# Side-chain replacements in an antibody Fv against a bacterial CPCC domain protein

The target is a bacterial cysteine-rich CPCC domain-containing protein.

Target sequence (residues cited without a prefix): MMKKGEYLCPCCMNYSLSTEREYEVCSICGWEDDPVQFDDPDFYGGANQMSLNDARKCFEKYTNINCKKIKA

Starting Fv (heavy chain H: and light chain L:, each numbered sequentially): VH: QVQLVQSGAEVKKPGSSVKVSCKASGGTFSYWLISWVRQAPGQGLEYLGWIDIRHGKTKYNEKFKGRVTITADKSTSTAYMELSSLRSEDTAVYYCARLEFYQRFEEDPEDYWGQGTMVTVSS VL: DVVMTQSPLSLPVTLGQPASISCRSSQSLVTSKGNTYFYWFQQRPGQSPRRLIYKGSNRDSGVPDRFSGSGSGTDFTLKISRVEAEDVGVYYCMQALYFPPTFGQGTKLEIK

All structures are predicted, and every binding outcome is computed from their interfaces rather than measured.

(1) Replacing H:Tyr31 with Lys together with H:Phe101 to Trp is predicted to strengthen binding over the starting design. Neither position, the first in CDR-H1 and the second in CDR-H3, holds a consistent contact with the target before or after the change. The contacts therefore leave the gain unexplained, and it cannot be assigned to either replacement. Both are carried forward, and this mutant becomes the reference, the best design so far and the base for the next mutant.

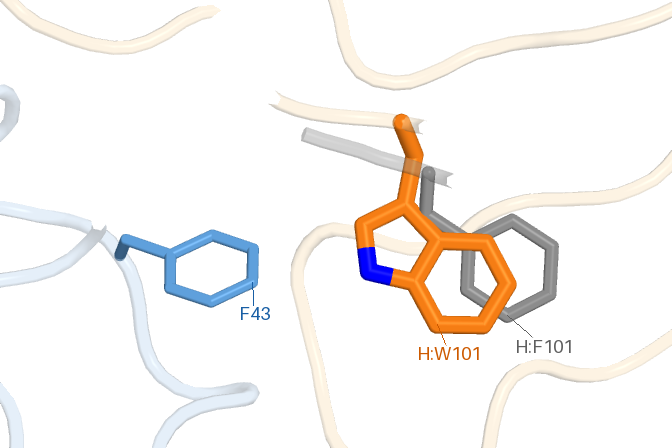
H:Phe101 to Trp near target Phe43, with the old side chain in gray, the new one in orange and the target in blue. Dashes in these pictures mark polar contacts in a single prediction; the discussion ignores those that don't recur across predictions.

(2) L:Tyr37 to Asn is predicted to weaken binding greatly. In CDR-L1, the tyrosine hydrogen-bonds to target Asp40 and lies against both Asp40 and Phe43. Asparagine loses the bond and only grazes Phe43, while the packing of H:Asp52 on target Tyr23 also disappears. An amide can donate a hydrogen bond, but this one is probably too short to reach the carboxylate, and it has no ring to cover Phe43. The tyrosine is kept.

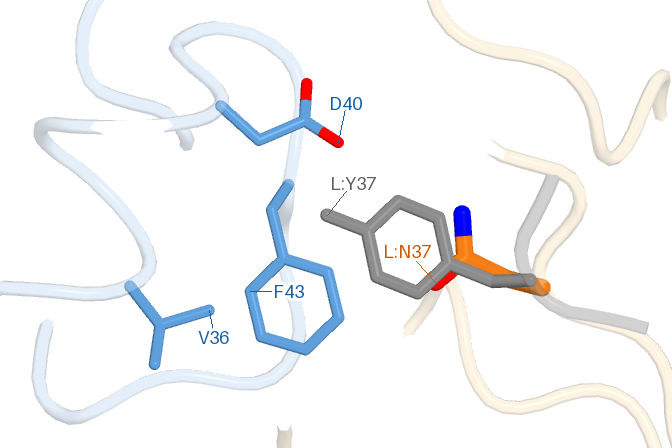
L:Tyr37 to Asn, with target Val36, Asp40 and Phe43.

(3) H:Arg104 to Pro leaves predicted binding about the same. Either residue at this CDR-H3 position rests against target Pro35, which suggests that the contact needs some hydrocarbon surface and has little use for a positive charge. The reference retains arginine.

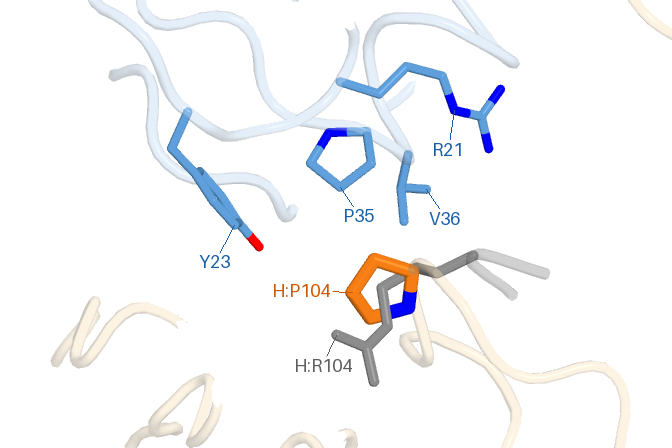
H:Arg104 to Pro, with target Arg21, Tyr23, Pro35 and Val36.

(4) Two CDR-H2 replacements, H:His55 to Pro and H:Thr58 to Pro, are predicted to weaken binding. Histidine hydrogen-bonds to target Glu22 and packs against Glu22 and Tyr23, whereas proline keeps only the Tyr23 contact. Neither residue at H:58 engages the target consistently. H:Arg54 gains contact with Tyr23, but H:Lys57 loses its packing on Tyr23 and Ala47, and L:Ser32 loses its backbone bond to Asp42. Two prolines may distort the loop by restricting its backbone, although their effects cannot be separated. Neither is retained.

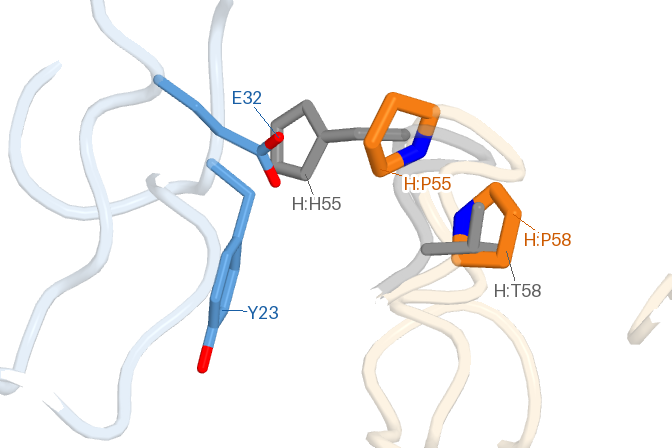
H:His55 to Pro and H:Thr58 to Pro near target Tyr23 and Glu32, with the old binder superimposed on the new pose.

(5) With H:Glu100 to Asp, predicted binding is essentially unchanged. The replacement shortens a CDR-H3 side chain by one methylene and preserves its charge. Neither acid makes a lasting contact with the target, which is consistent with the neutral result, and the reference stands.

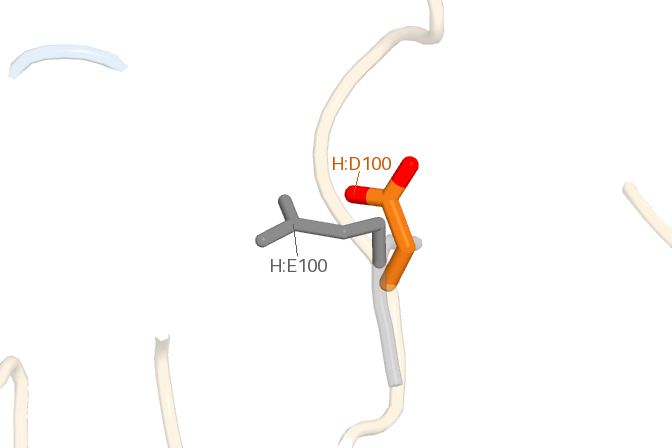
H:Glu100 to Asp, with no target residue near enough to be shown.

(6) Combining H:Arg104 to Thr with L:Tyr98 to Ile is predicted to weaken binding sharply. Threonine gives up the contact that arginine makes with target Pro35. In CDR-L3, isoleucine still meets target Tyr44, but a branched aliphatic group may fit that ring less well than the flat face of a tyrosine. Either change could account for the loss, and both are discarded.

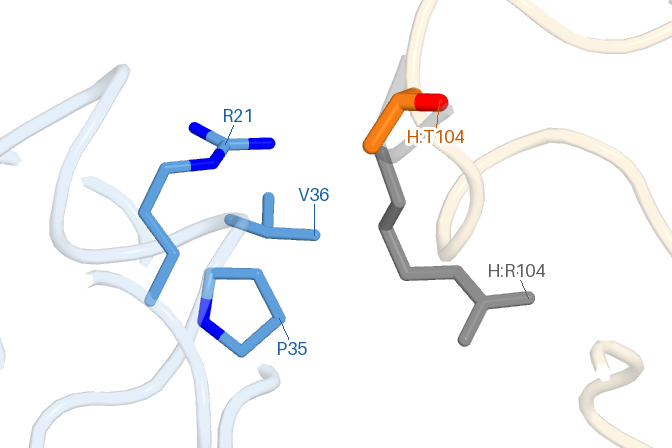
H:Arg104 to Thr, with target Arg21, Pro35 and Val36.

(7) Much weaker binding is predicted for H:His55 to Asn with L:Tyr98 to Val. Asparagine exchanges the histidine's contacts with target Glu22 and Tyr23 for a hydrogen bond to Glu32, and valine scarcely reaches Tyr44. H:Arg54 picks up Tyr23, but H:Asp52 loses both its bond and its packing there and sits close to Glu32, where the two acids presumably repel. H:Trp50 also loses contact with Gly46. The smaller side chains appear to unsettle two parts of the interface at once, and the reference is unchanged.

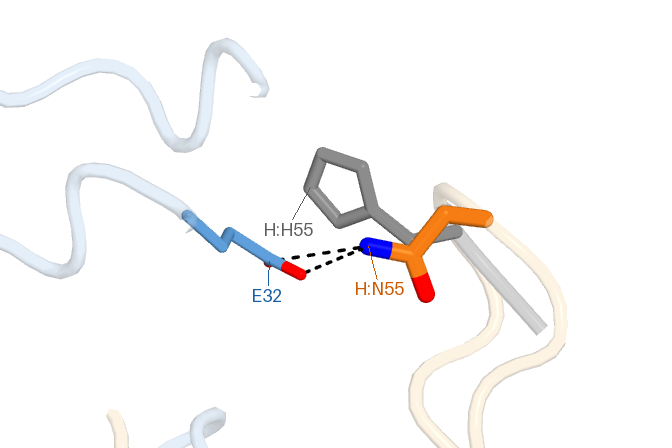
H:His55 to Asn beside target Glu32, with the old binder superimposed on the new pose.

(8) H:Leu33 to Val with H:Asp52 to Val is predicted to strengthen binding. Position H:33, in CDR-H1, has no persistent target contact in either form. In CDR-H2, H:Val52 keeps the packing against target Tyr23 but cannot form the aspartate's hydrogen bond. Contacts of H:Lys57 with Tyr23 and H:Lys59 with Gly46 also lapse, so added contacts do not explain the gain. One plausible reason is that valine avoids burying a carboxylate near the acidic Glu22 and Glu32, though neither replacement is tested alone. This mutant becomes the reference.

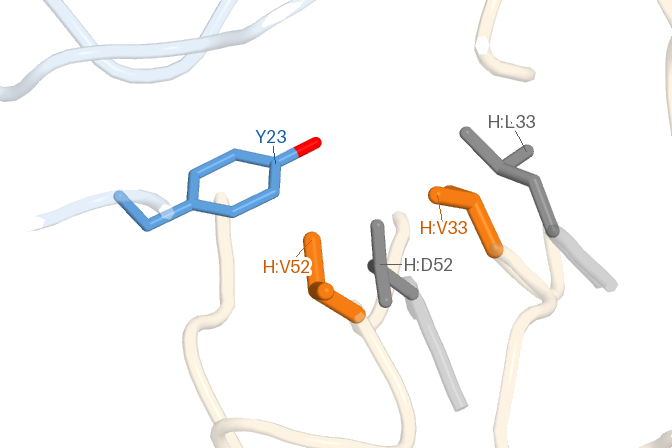
H:Asp52 to Val and H:Leu33 to Val, with target Tyr23.

(9) The adjacent CDR-L3 replacements L:Leu97 to Val and L:Tyr98 to Arg are predicted to weaken binding severely. Valine preserves the backbone-to-backbone hydrogen bonds with target Tyr44 and Gly45 but loses the leucine's packing on Phe43. Arginine still lies against Tyr44. Elsewhere, H:Trp50 loses its bond to the Gly45 backbone, and L:Ser32 its backbone bond to Asp42. The mutant is set aside. Like mutants 6 and 7, it couples removal of L:Tyr98 with a large loss, suggesting that the ring matters, although each has a second replacement.

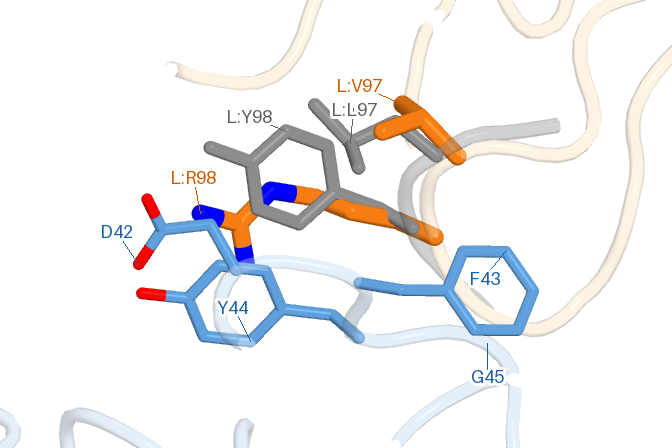
L:Leu97 to Val and L:Tyr98 to Arg, with target Asp42, Phe43, Tyr44 and Gly45.

(10) H:Arg104 to Pro, now made in the reference carrying H:Val33 and H:Val52, is predicted to strengthen binding. Here the arginine touches target Pro35 but also lies near the like charge of Arg21. Proline removes that pairing and fits against Tyr23, Pro35 and Val36. In addition, H:Trp101 gains contact with Gly45, H:Phe105 meets Tyr23, and H:Lys59 bonds to the Tyr44 backbone. Relief of repulsion and a better-seated CDR-H3 probably both contribute. The contrast with mutant 3 shows that a replacement's effect can depend on the surrounding sequence. Proline enters the reference.

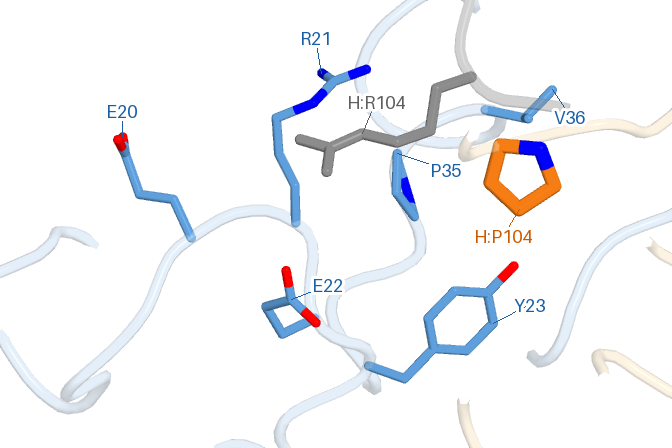
H:Arg104 to Pro, with target residues including Arg21, Tyr23, Pro35 and Val36.

(11) L:Ser32 to His has no appreciable effect on predicted binding. Both CDR-L1 residues hydrogen-bond to target Asp42 through backbone and side chain. The imidazole adds some packing against the same aspartate, apparently to little benefit, and serine stays.

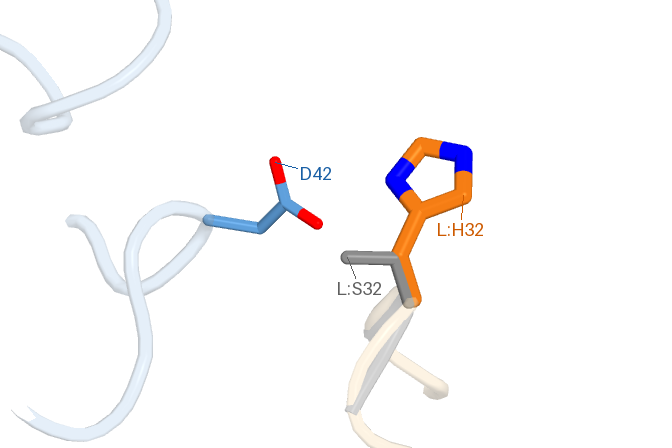
L:Ser32 to His beside target Asp42.

(12) After L:Lys33 to Leu and L:Asn35 to Arg, predicted binding remains close to that of the reference. Leucine keeps the lysine's contact with target Asp40 but not with Pro41. Arginine only brushes Asp40, to which the asparagine donates a hydrogen bond. These CDR-L1 contacts seem dispensable, although the pair also preserves the loop's net charge beside an acidic stretch of the target. Neither replacement is adopted.

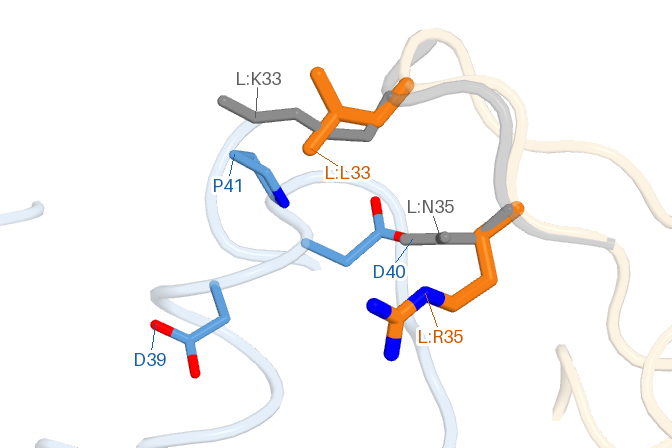
L:Lys33 to Leu and L:Asn35 to Arg, with target Asp39, Asp40 and Pro41.

(13) H:Arg54 to Lys with H:Pro104 to Ala is predicted neither to strengthen nor to weaken binding noticeably. Lysine maintains the CDR-H2 salt bridge to target Glu22. Alanine still touches Tyr23 and Pro35 but falls short of Val36, and H:Phe105 loses contact with Pro35. Proline's ring thus appears unnecessary when another small nonpolar residue occupies the site. The reference is retained.

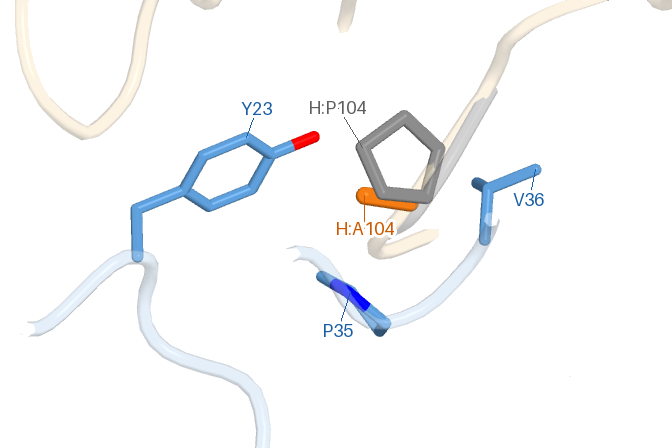
H:Pro104 to Ala, with target Tyr23, Pro35 and Val36.

(14) Little change in binding is predicted for H:His55 to Phe with H:Pro104 to Ile. Phenylalanine packs against target Glu22 and Tyr23 without the histidine's hydrogen bonds, and isoleucine contacts Tyr23 and Pro35 but not Val36. H:Lys57 regains Tyr23, while the H:Arg54 salt bridge is lost, as are the contacts of H:Trp101 with Gly45 and H:Phe105 with Tyr23. The larger nonpolar side chains may offset these losses. Set beside mutants 4 and 7, this result suggests that a flat ring at H:55 matters more than hydrogen bonding. The mutant is not carried forward.

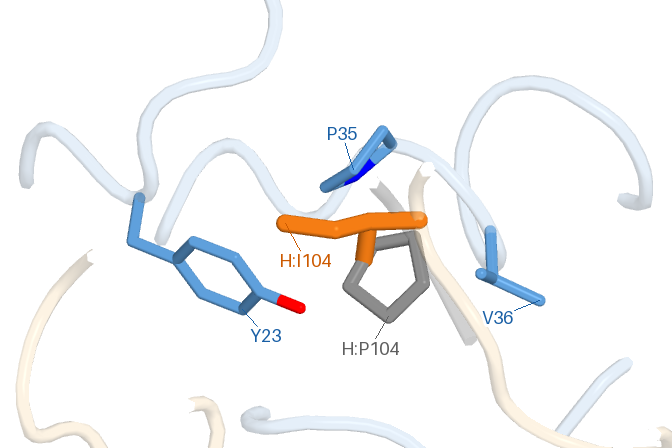
H:Pro104 to Ile, with target Tyr23, Pro35 and Val36.

(15) L:Phe99 to Trp leaves predicted binding at about the same level. The CDR-L3 phenylalanine makes only glancing contact with target Tyr44 and Gly45, whereas the larger indole settles against Gly45. Glycine offers little surface, which may be why the closer approach brings no clear gain. Phenylalanine remains in the reference.

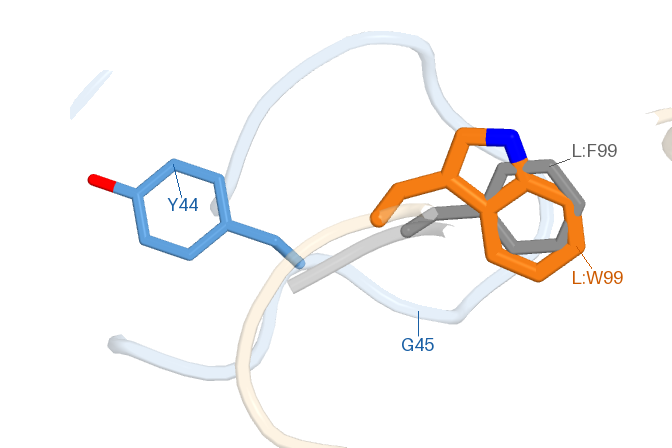
L:Phe99 to Trp, with target Tyr44 and Gly45.

(16) Together, H:Tyr102 to Asp and L:Thr31 to Tyr are predicted to weaken binding greatly. The CDR-H3 tyrosine hydrogen-bonds to target Tyr23 and Asp34 and packs against Asp34, Val36, Phe43 and Gly46. Aspartate retains only a marginal contact with Val36. Its neighbors also lose contacts, H:Trp101 with Gly45 and H:Pro104 with Tyr23 and Val36. In CDR-L1, by contrast, L:Tyr31 reproduces the threonine's bond to Asp40 and its packing on Asp40 and Asp42. The heavy-chain replacement is therefore the likelier cause, since it puts a short acid at a largely nonpolar site that already holds Asp34. Both replacements are dropped.

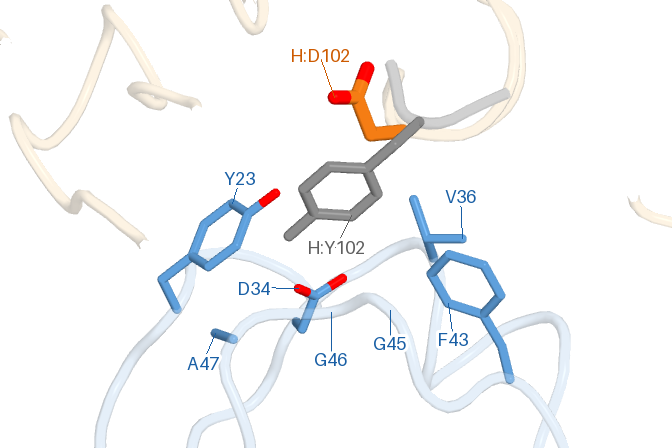
H:Tyr102 to Asp, with target residues including Tyr23, Asp34, Val36, Phe43 and Gly46.

(17) H:Trp101 to Leu is predicted to weaken binding. In the current reference the indole lies against target Phe43 and Gly45, while leucine makes no stable contact. H:Tyr102 also loses its hydrogen bonds to Tyr23 and Asp34, and H:Lys59 its bond to the Tyr44 backbone. Tryptophan may both cover the target and brace CDR-H3, a supporting role that would be compatible with its lack of direct contact in mutant 1. It is kept.

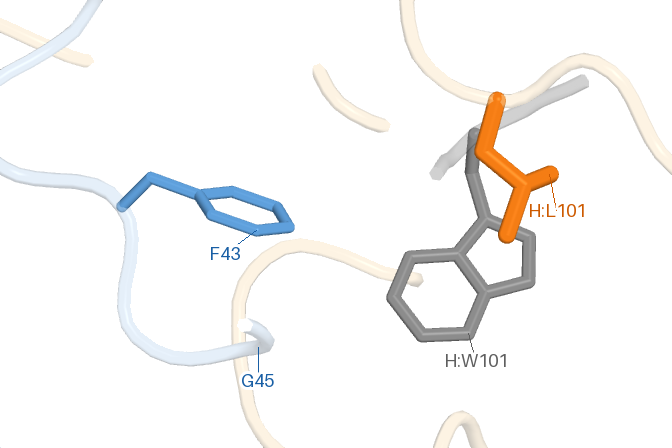
H:Trp101 to Leu, with target Phe43 and Gly45.

(18) L:Ser32 to Ala with L:Tyr37 to Trp gives predicted binding comparable to the reference. Alanine loses the side-chain bond to target Asp42 but keeps the backbone one. Tryptophan, like tyrosine, hydrogen-bonds to Asp40 and covers Phe43, and it also packs against Asp40. L:Phe99 gains contact with Gly45 as H:Trp101 loses it, H:Phe105 leaves Pro35, and L:Lys33 leaves Asp40. Comparison with mutant 2 suggests that L:37 needs a hydrogen-bond donor on a large aromatic side chain. The reference stands.

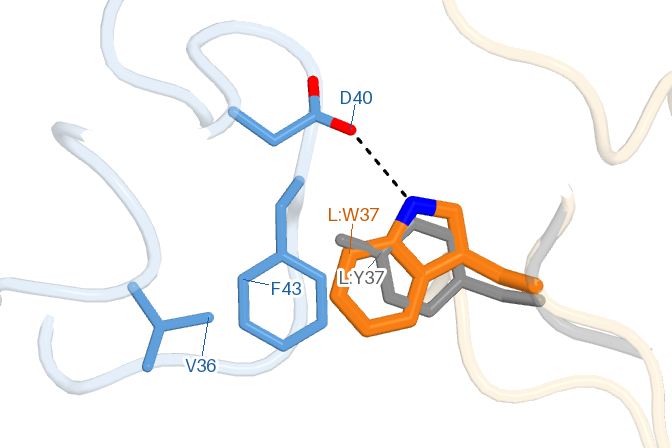
L:Tyr37 to Trp, with target Val36, Asp40 and Phe43.

The best design overall is mutant 10, which carries H:Tyr31 to Lys, H:Leu33 to Val, H:Asp52 to Val, H:Phe101 to Trp and H:Arg104 to Pro, with the light chain unchanged. It is predicted to bind far more strongly than the starting design, and its interface is modelled with confidence.

Final Fv: VH: QVQLVQSGAEVKKPGSSVKVSCKASGGTFSKWVISWVRQAPGQGLEYLGWIVIRHGKTKYNEKFKGRVTITADKSTSTAYMELSSLRSEDTAVYYCARLEWYQPFEEDPEDYWGQGTMVTVSS VL: DVVMTQSPLSLPVTLGQPASISCRSSQSLVTSKGNTYFYWFQQRPGQSPRRLIYKGSNRDSGVPDRFSGSGSGTDFTLKISRVEAEDVGVYYCMQALYFPPTFGQGTKLEIK

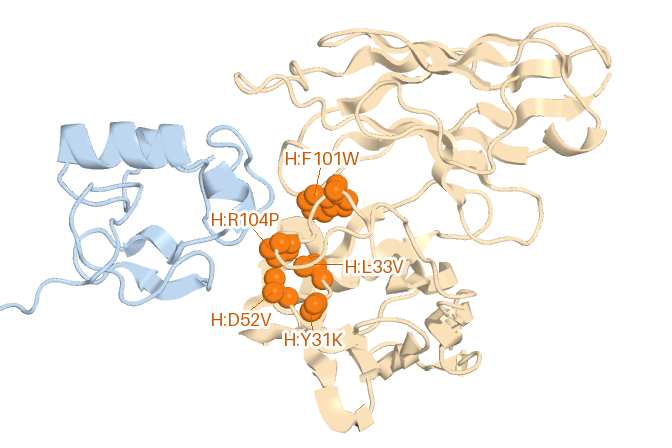
The final complex, with the target in pale blue, the binder in pale orange and the side chains that differ from the start as orange spheres.

Against this target, the predictions favor large aromatic side chains around Phe43, Tyr44 and the adjoining glycines. Single replacements support tryptophan at H:101 and a ring that can bond to Asp40 at L:37. Paired replacements point, less directly, to tyrosine at H:102 and L:98, and possibly to leucine at L:97. Around target Tyr23, Pro35 and Val36, they favor uncharged packing: valine at H:52, histidine or phenylalanine at H:55, and proline at H:104, where alanine and isoleucine also appear tolerated.

The favored design also pairs H:Arg54 with target Glu22 and H:Lys57 with Glu32, and hydrogen-bonds to the target backbone through H:Trp50 and H:Lys59, although of these four only H:Arg54 is varied. Positions H:100, L:32, L:33, L:35 and L:99 accept the replacements tried without clear gain. The predictions argue against exchanging the central aromatics for nonaromatic residues and, more tentatively, against acids at H:52 or H:102, a positive charge at H:104 near target Arg21, and the pair of prolines in CDR-H2.